A tyrosine, flanked by a histidine and a phenylalanine, marked one end of the binding site on 8-oxo-dGTP diphosphatase from Coriobacteriia. A hydrophobic patch led from there to a cluster of acidic residues.

The target sequence was MSDKNLHVAAAIIVRDGAVLAAQRSHGMKDGWELPGGKLEPGETSEDACRREIREELGLELGVLWPFTTVRHSYPEFGIEMDVFCAPVASDAEPQMLDHEALRWLGRDELLSVDWLPADLEVVRSLGLAWSDVFDSMHM

The starting design, a 69-residue minibinder, was HLSVDFEKVDDLSDEELEELMEEYEDFIENIEPDTAEARQALHAAQFTWWWLYKTLKSQRRRRRRRRRQ

Co-folded model of the target and the binder:
């Protein structure tokens, strides 16, 4: 029986009350994501999150606040996506090292882009928890 | 029935990953999620596509790192 567990870490990067959405980089049309990627052997989710954001956006993240973990099980595989909120300074300037476009979305704009299906679940949860999340991070 | 050997995904070329991603995109775009089985198949396909996409990204970054060395 296959025990394949697909493990990804992703970041809700927050600047001045807005969340960073990144349009996927290549070949396939449309689709916005929360920046992140696969864990490498021996990494924690937090380590993977920091590495992915450095590689994709050129940012060194500070405090990471756990937001949620998305888990789904299917007959051939399971998935686990660990999602962190990552506040950044007002003058943070993410680089497009691996994406076609970047957008900062306020609460009322969260659904204004075409999110990848995996990320949409997280974005909906963030919309529902918006006030609690931003109050907790004092953003 | 589309399927992926998740143990071997990391061995696929960029072109093979892109071809699989296109097959999953077509399946996702054309399925009617009107039964519990169809909805489960849709969800599984969406996450499979997502994993292929994350794998493609990872391979491209490894290539960029190799070019620097």
């Amino acid at each position: 029986m296959s025990d394949k567990n697909l493990h990804v870490a992703a970041a809700i990067i927050v600047r001045d009350g807005a969340v960073l959405a990144a349009q996927r980089s290549h070949g396939m049309k449309d689709g916005w994501e929360l920046p992140g990627g696969k864990l490498e052997p021996g990494e924690t989710s937090e380590d993977a999150c920091r590495r992915e954001i450095r590689e994709e956006l050129g940012l060194e993240l500070g405090v990471l606040w756990p937001f949620t973990t998305v888990r789904h099980s299917y007959p051939e595989f399971g998935i686990e996506m660990d999602v962190f909120c990552a506040p950044v300074a007002s003058d943070a300037e993410p680089q497009m090292l691996d994406h076609e476009a970047l957008r900062w979305l306020g609460r009322d704009e969260l659904l204004s882009v075409d999110w990848l299906p995996a990320d949409l679940e997280v974005v909906r949860s963030l919309g529902l928890a918006w006030s609690d999340v931003f109050d907790s991070m004092h953003m | 029935h589309l399927s992926v050997d998740f143990e071997k995904v990391d061995d696929l070329s960029d072109e093979e990953l892109e071809e699989l991603m296109e097959e999953y995109e077509d399946f996702i775009e054309n399925i009617e999620p009107d039964t519990a089985e169809a909805r489960q198949a849709l969800h599984a396909a969406q996450f499979t596509w997502w994993w292929l996409y994350k794998t493609l990204k990872s391979q491209r970054r490894r290539r960029r790192r190799r070019r620097r060395q």

All structures and effects described here came from computation, with no experimental measurement. The binder's second helix laid aromatic side chains across the patch and basic ones against the acids. Every substitution was made in the binder, starting from the best design so far.

The first trial changed Phe47 to His, Tyr53 to Arg and Lys54 to Gly, and predicted affinity was lower. His47 hydrogen-bonded to the target's Tyr74 but lacked the phenylalanine's contacts with His72 and Ala118. Positions 53 and 54 both let go of target Glu33, and the binder shifted.

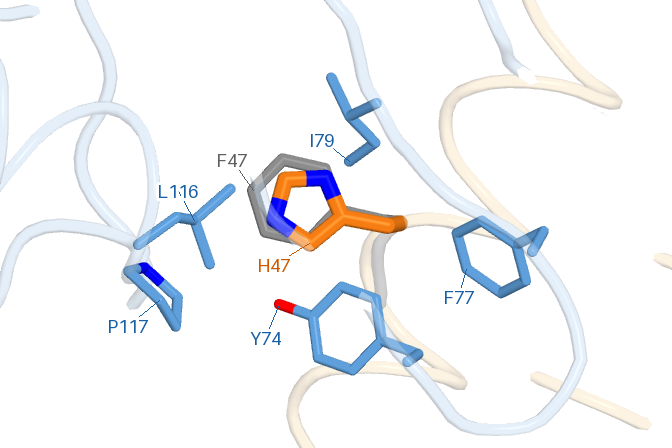
Phe47 to His near target Tyr74, Phe77 and Ile79, with the old binder laid onto the new pose (old side chain gray, new orange, target blue). Here and below, any dashes link polar atoms that lie close in one sampled model; the description keeps to bonds found in a majority of the models.

Ala44 to Asn with Lys54 to Arg also lowered predicted affinity. Asn44 still touched target Tyr74, and Arg54 added a salt bridge to target Asp119. However, the binder's Trp51 lost target Val8 and Lys38, so the bulkier arginine may have disturbed nearby packing.

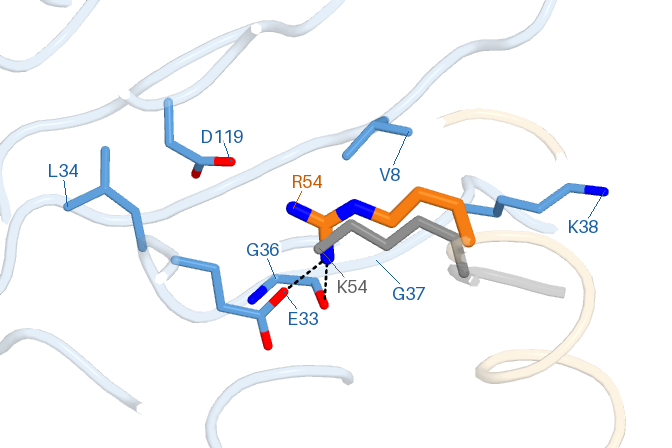
Lys54 to Arg beside target Glu33, Gly36 and Asp119.

Trial 3 combined Glu25 to Gln, Lys54 to Arg and Arg64 to Lys, and predicted affinity fell. This time Arg54 paired with target Glu52, Glu56 and Asp98, close to the like charge of Arg51. The binder's Phe47 lost three packing partners, and position 64 lost its salt bridge.

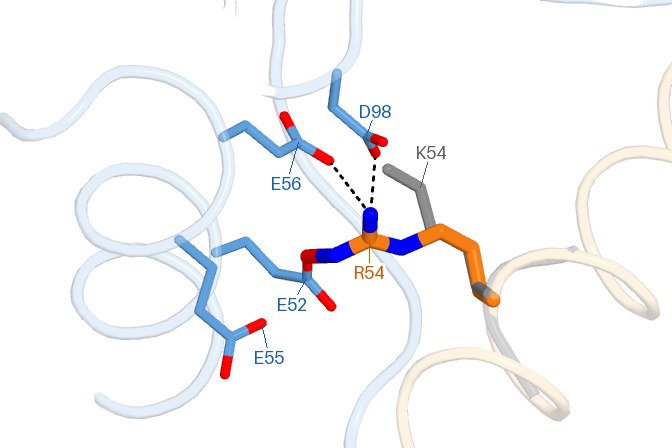
Lys54 to Arg near target Glu52, Glu56 and Asp98, with the old binder laid onto the new pose.

With Phe6 to Val, Trp50 to Met and Lys57 to Leu, predicted affinity was lower. Trp50 had spanned target Val8, Met81 and Ala118, whereas methionine reached only Ala118. Val6 lost target Leu6, and Leu57 could form no salt bridges. Thinner hydrophobic cover was a plausible cause.

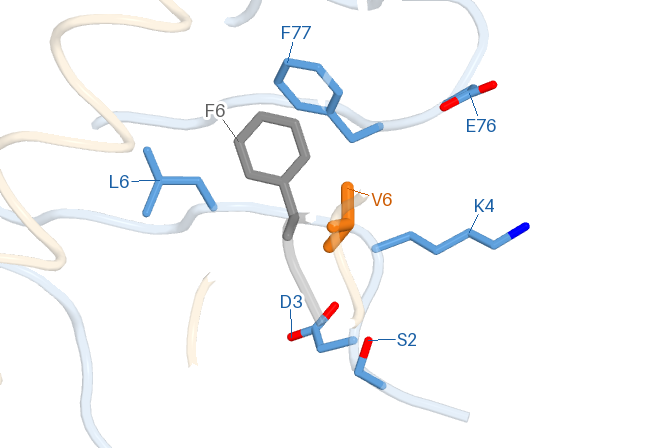
Phe6 to Val beside target Lys4, Leu6 and Phe77.

His43 to Val, Lys54 to Thr and Arg64 to His left predicted affinity about the same. Salt bridges to target Glu33 and Asp98 disappeared, while the binder's Trp50 gained target Leu6 and Ile79. Either those bridges contributed little or the new packing compensated.

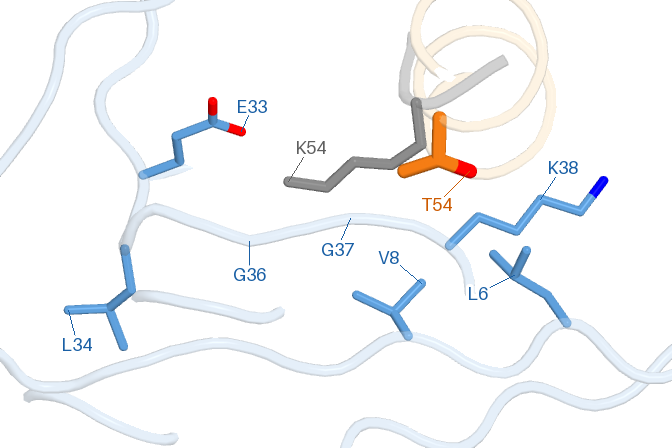
Lys54 to Thr near target Val8, Glu33 and Lys38.

Trial 6 brought Glu7 to Asp, Gln46 to Tyr and Phe47 to Tyr, and predicted affinity was higher. Asp7 formed a salt bridge with target Lys4. Tyr46 extended the packing from target Pro117 to Ala118 and hydrogen-bonded to the latter's backbone, while Tyr47 kept all five of the phenylalanine's partners. No single substitution could be credited, and all three were carried forward.

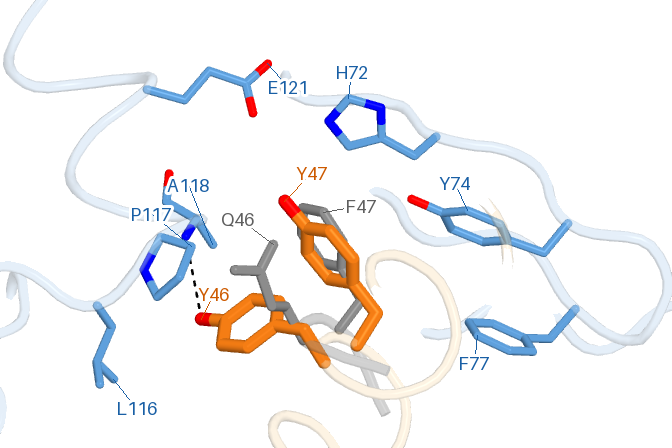
Phe47 to Tyr and Gln46 to Tyr among target Tyr74, Phe77, Pro117 and Ala118.

Predicted affinity held steady after Glu29 to Arg and Tyr46 to Ile, which were not kept. Position 29 lay outside the interface. Ile46 covered target Pro117 and Ala118 without the hydrogen bond, suggesting that nonpolar contact was enough there.

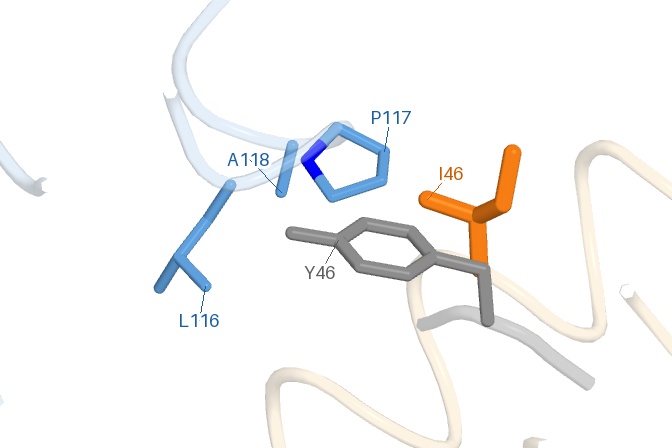
Tyr46 to Ile against target Pro117 and Ala118.

Lys54 to Arg, now with Arg62 to Ile, gave lower predicted affinity. Arg54 kept target Glu33 and took up a hydrogen bond to the Gly36 backbone, which the binder's Lys57 lost. Position 62 had only grazed the target. These exchanges offered no clear explanation.

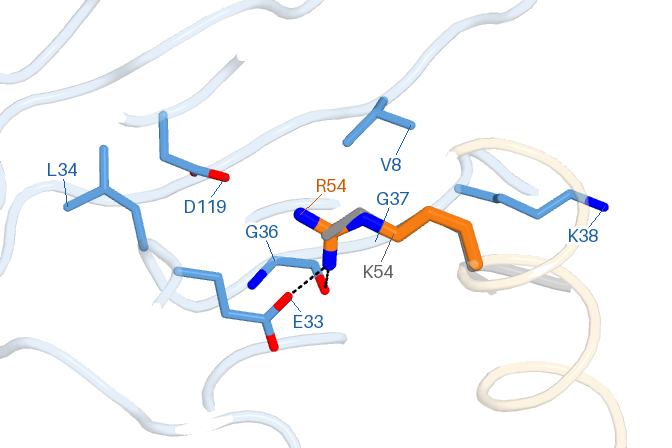
Lys54 to Arg near target Glu33, Gly36 and Lys38.

In trial 9, Phe6 to Glu and Leu56 to Val made predicted affinity much lower. The phenylalanine had rested against target Leu6 and Phe77, and glutamate held only Lys4. Val56 lost target His26. A charge probably suited that greasy patch poorly.

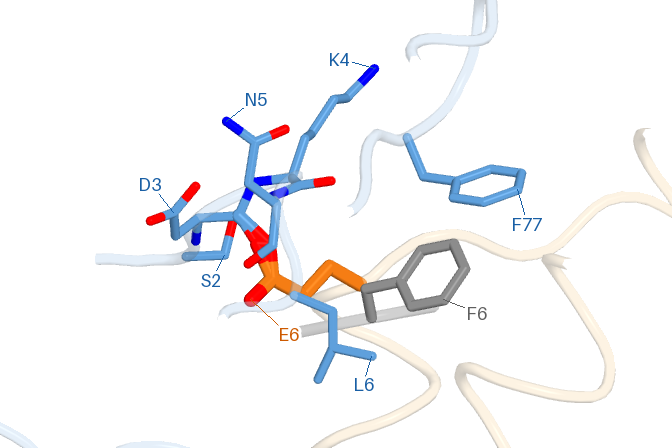
Phe6 to Glu near target Lys4, Leu6 and Phe77.

Ala44 to Leu and Arg62 to His made little difference to predicted affinity and were left behind. Leucine touched the same target rings as alanine, Tyr74 and Phe77. His62 gained a hydrogen bond to target Glu40, with no evident net benefit.

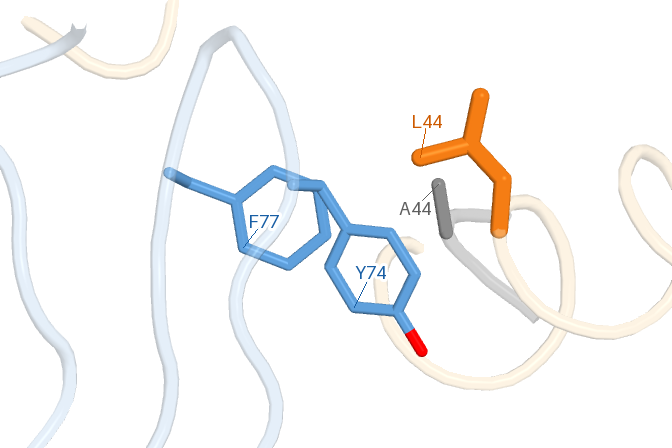
Ala44 to Leu against target Tyr74 and Phe77.

Next came Glu25 to Ile and Arg64 to Glu, which raised predicted affinity. Ile25, on the first helix, added target Gly27 to its contact with Met28, and the binder's Trp49 also reached Met28. Position 64 gave up its salt bridge to target Asp98. Better nonpolar packing may have outweighed that loss, and both substitutions stayed.

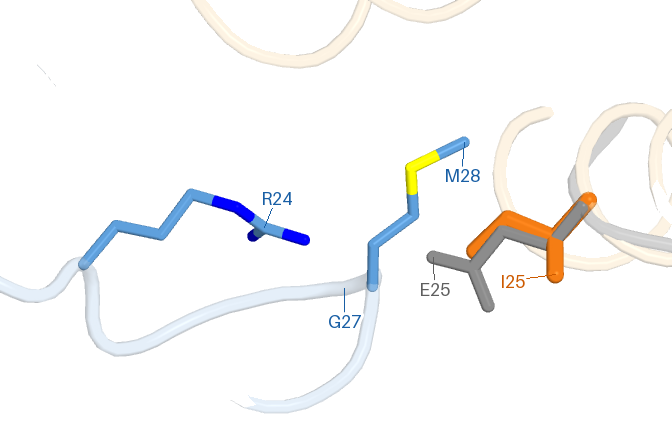
Glu25 to Ile beside target Gly27 and Met28.

Predicted affinity dropped with Phe6 to Leu and Ala44 to Thr. Thr44 picked up target Phe77, but Leu6 of the binder lost target Lys4 and Glu76. Like the earlier replacements at position 6, it covered less than the ring had.

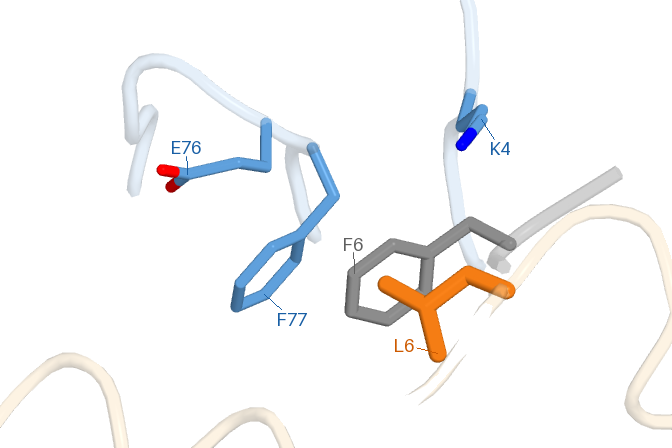
Phe6 to Leu near target Lys4, Glu76 and Phe77.

Tyr46 to Glu with Trp51 to Phe was likewise lower in predicted affinity. Glu46 set a charge against the target's nonpolar Pro117, and the smaller Phe51 no longer reached target Asn5. The binder's Thr55 also lost its hydrogen bond to target Lys38.

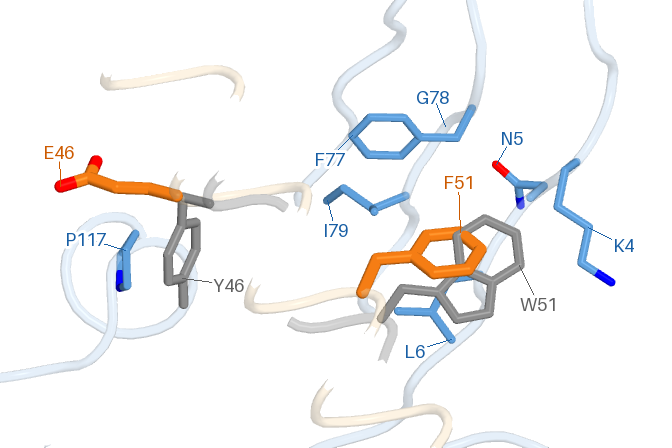
Trp51 to Phe and Tyr46 to Glu near target Asn5, Leu6, Phe77 and Pro117.

Trial 14 changed Trp49 to Asn and Arg62 to Tyr, and predicted affinity fell sharply. The tryptophan had bridged target Arg24, Met28 and Leu116, where asparagine made only glancing contact. Since position 62 had been marginal, the missing indole seemed the likelier cause.

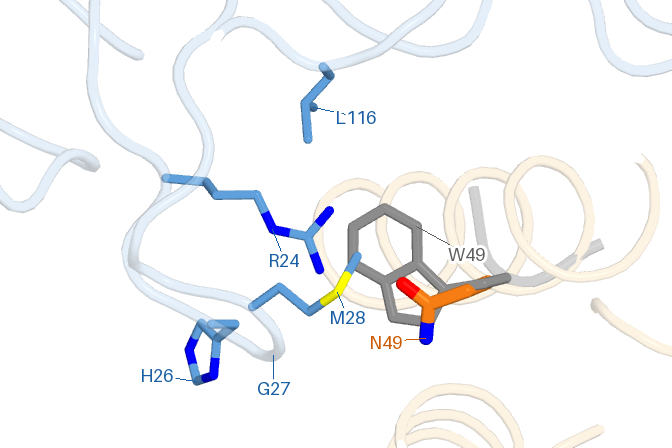
Trp49 to Asn near target Arg24, Met28 and Leu116.

After Trp51 to Tyr and Tyr53 to Phe, predicted affinity was far lower. Tyr51 kept target Leu6 and gained Lys38 but lost Lys4, Asn5 and Phe77. Without its hydroxyl, Phe53 could not hydrogen-bond to target Glu33, and it lay against Asp98 instead. Both substitutions preserved aromatic character, yet each rearranged its contacts.

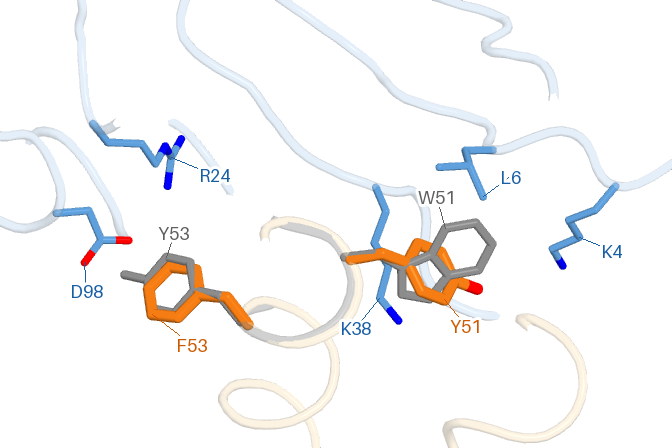
Trp51 to Tyr and Tyr53 to Phe near target Leu6, Arg24, Lys38 and Asp98, with the old binder laid onto the new pose.

Val4 to Ile, Ile25 to Tyr and Arg65 to Val reduced predicted affinity. Position 4 stayed clear of the target, Tyr25 lost target Gly27, and Val65 gave up salt bridges to target Glu40 and Glu55. Either loss could have contributed.

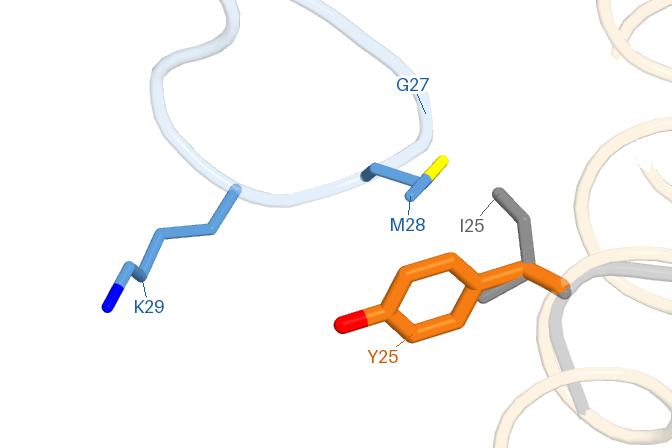
Ile25 to Tyr beside target Gly27 and Met28.

Lys8 to Asn and Trp49 to Tyr yielded much lower predicted affinity. Position 8 made no lasting contact before or after. Tyr49 hydrogen-bonded to target Arg24 but missed Met28 and Leu116, again suggesting that the breadth of tryptophan mattered.

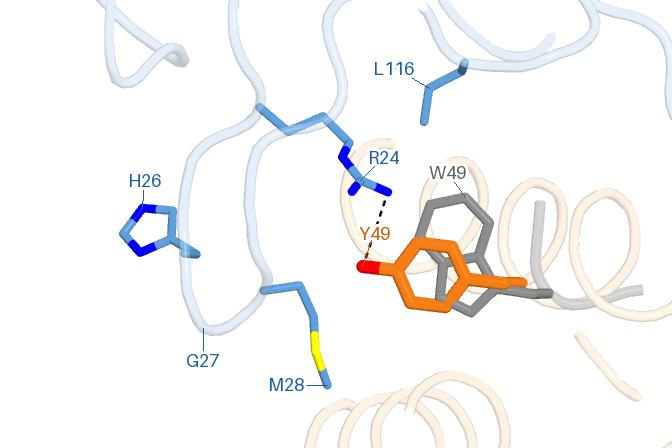
Trp49 to Tyr near target Arg24, Met28 and Leu116.

With Asp7 to Ser and Lys57 to Gly, predicted affinity was higher, and both were kept. Position 7 lost its salt bridge to target Lys4, and position 57 lost those to target Glu33 and Glu56. The binder's Tyr53 gained a hydrogen bond to target Arg24, but the contacts did not really explain the improvement.

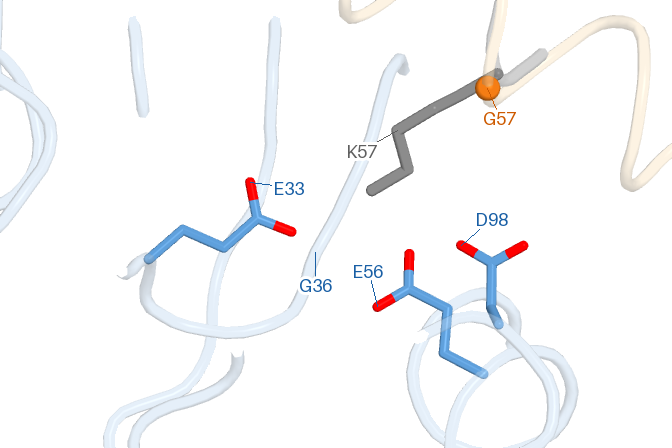
Lys57 to Gly near target Glu33, Gly36 and Glu56.

That design was the best overall, with a confidently modelled interface and far higher predicted affinity than the start. It carried Glu7 to Ser, Glu25 to Ile, Gln46 to Tyr, Phe47 to Tyr, Lys57 to Gly and Arg64 to Glu.

Its sequence was HLSVDFSKVDDLSDEELEELMEEYIDFIENIEPDTAEARQALHAAYYTWWWLYKTLGSQRRRRERRRRQ

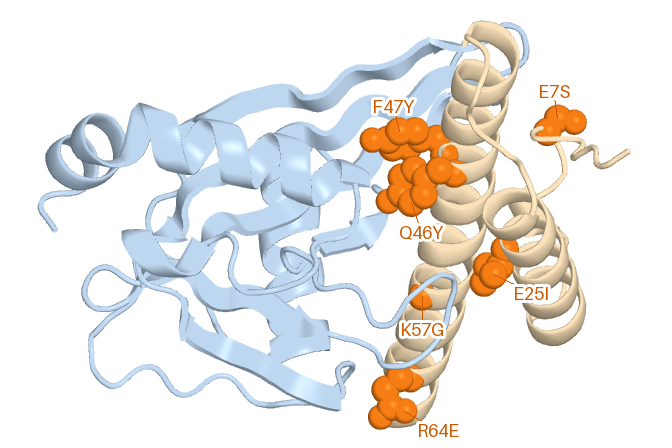
The final complex, with the target pale blue, the binder pale orange and side chains that differed from the start as orange spheres.

Overall, the predictions favored a broad aromatic face on the binder. Tyr47 lay among target His72, Tyr74 and Phe77, while Trp49 covered target Met28 and Leu116. Trp50 spanned target Val8, Ile79 and Met81, Trp51 and Phe6 met target Phe77, and Tyr53 offered its hydroxyl to target Arg24 and Glu33. At the edges, they favored isoleucine at 25 and tyrosine or isoleucine at 46.

The binder's Arg61 and Arg65 remained paired with the target's acids, but the salt bridges from positions 7, 57 and 64 appeared dispensable. Although the substitutions always came in groups, the predictions argued against shrinking the tryptophans or Phe6, placing glutamate at 6 or 46, and putting arginine at 54.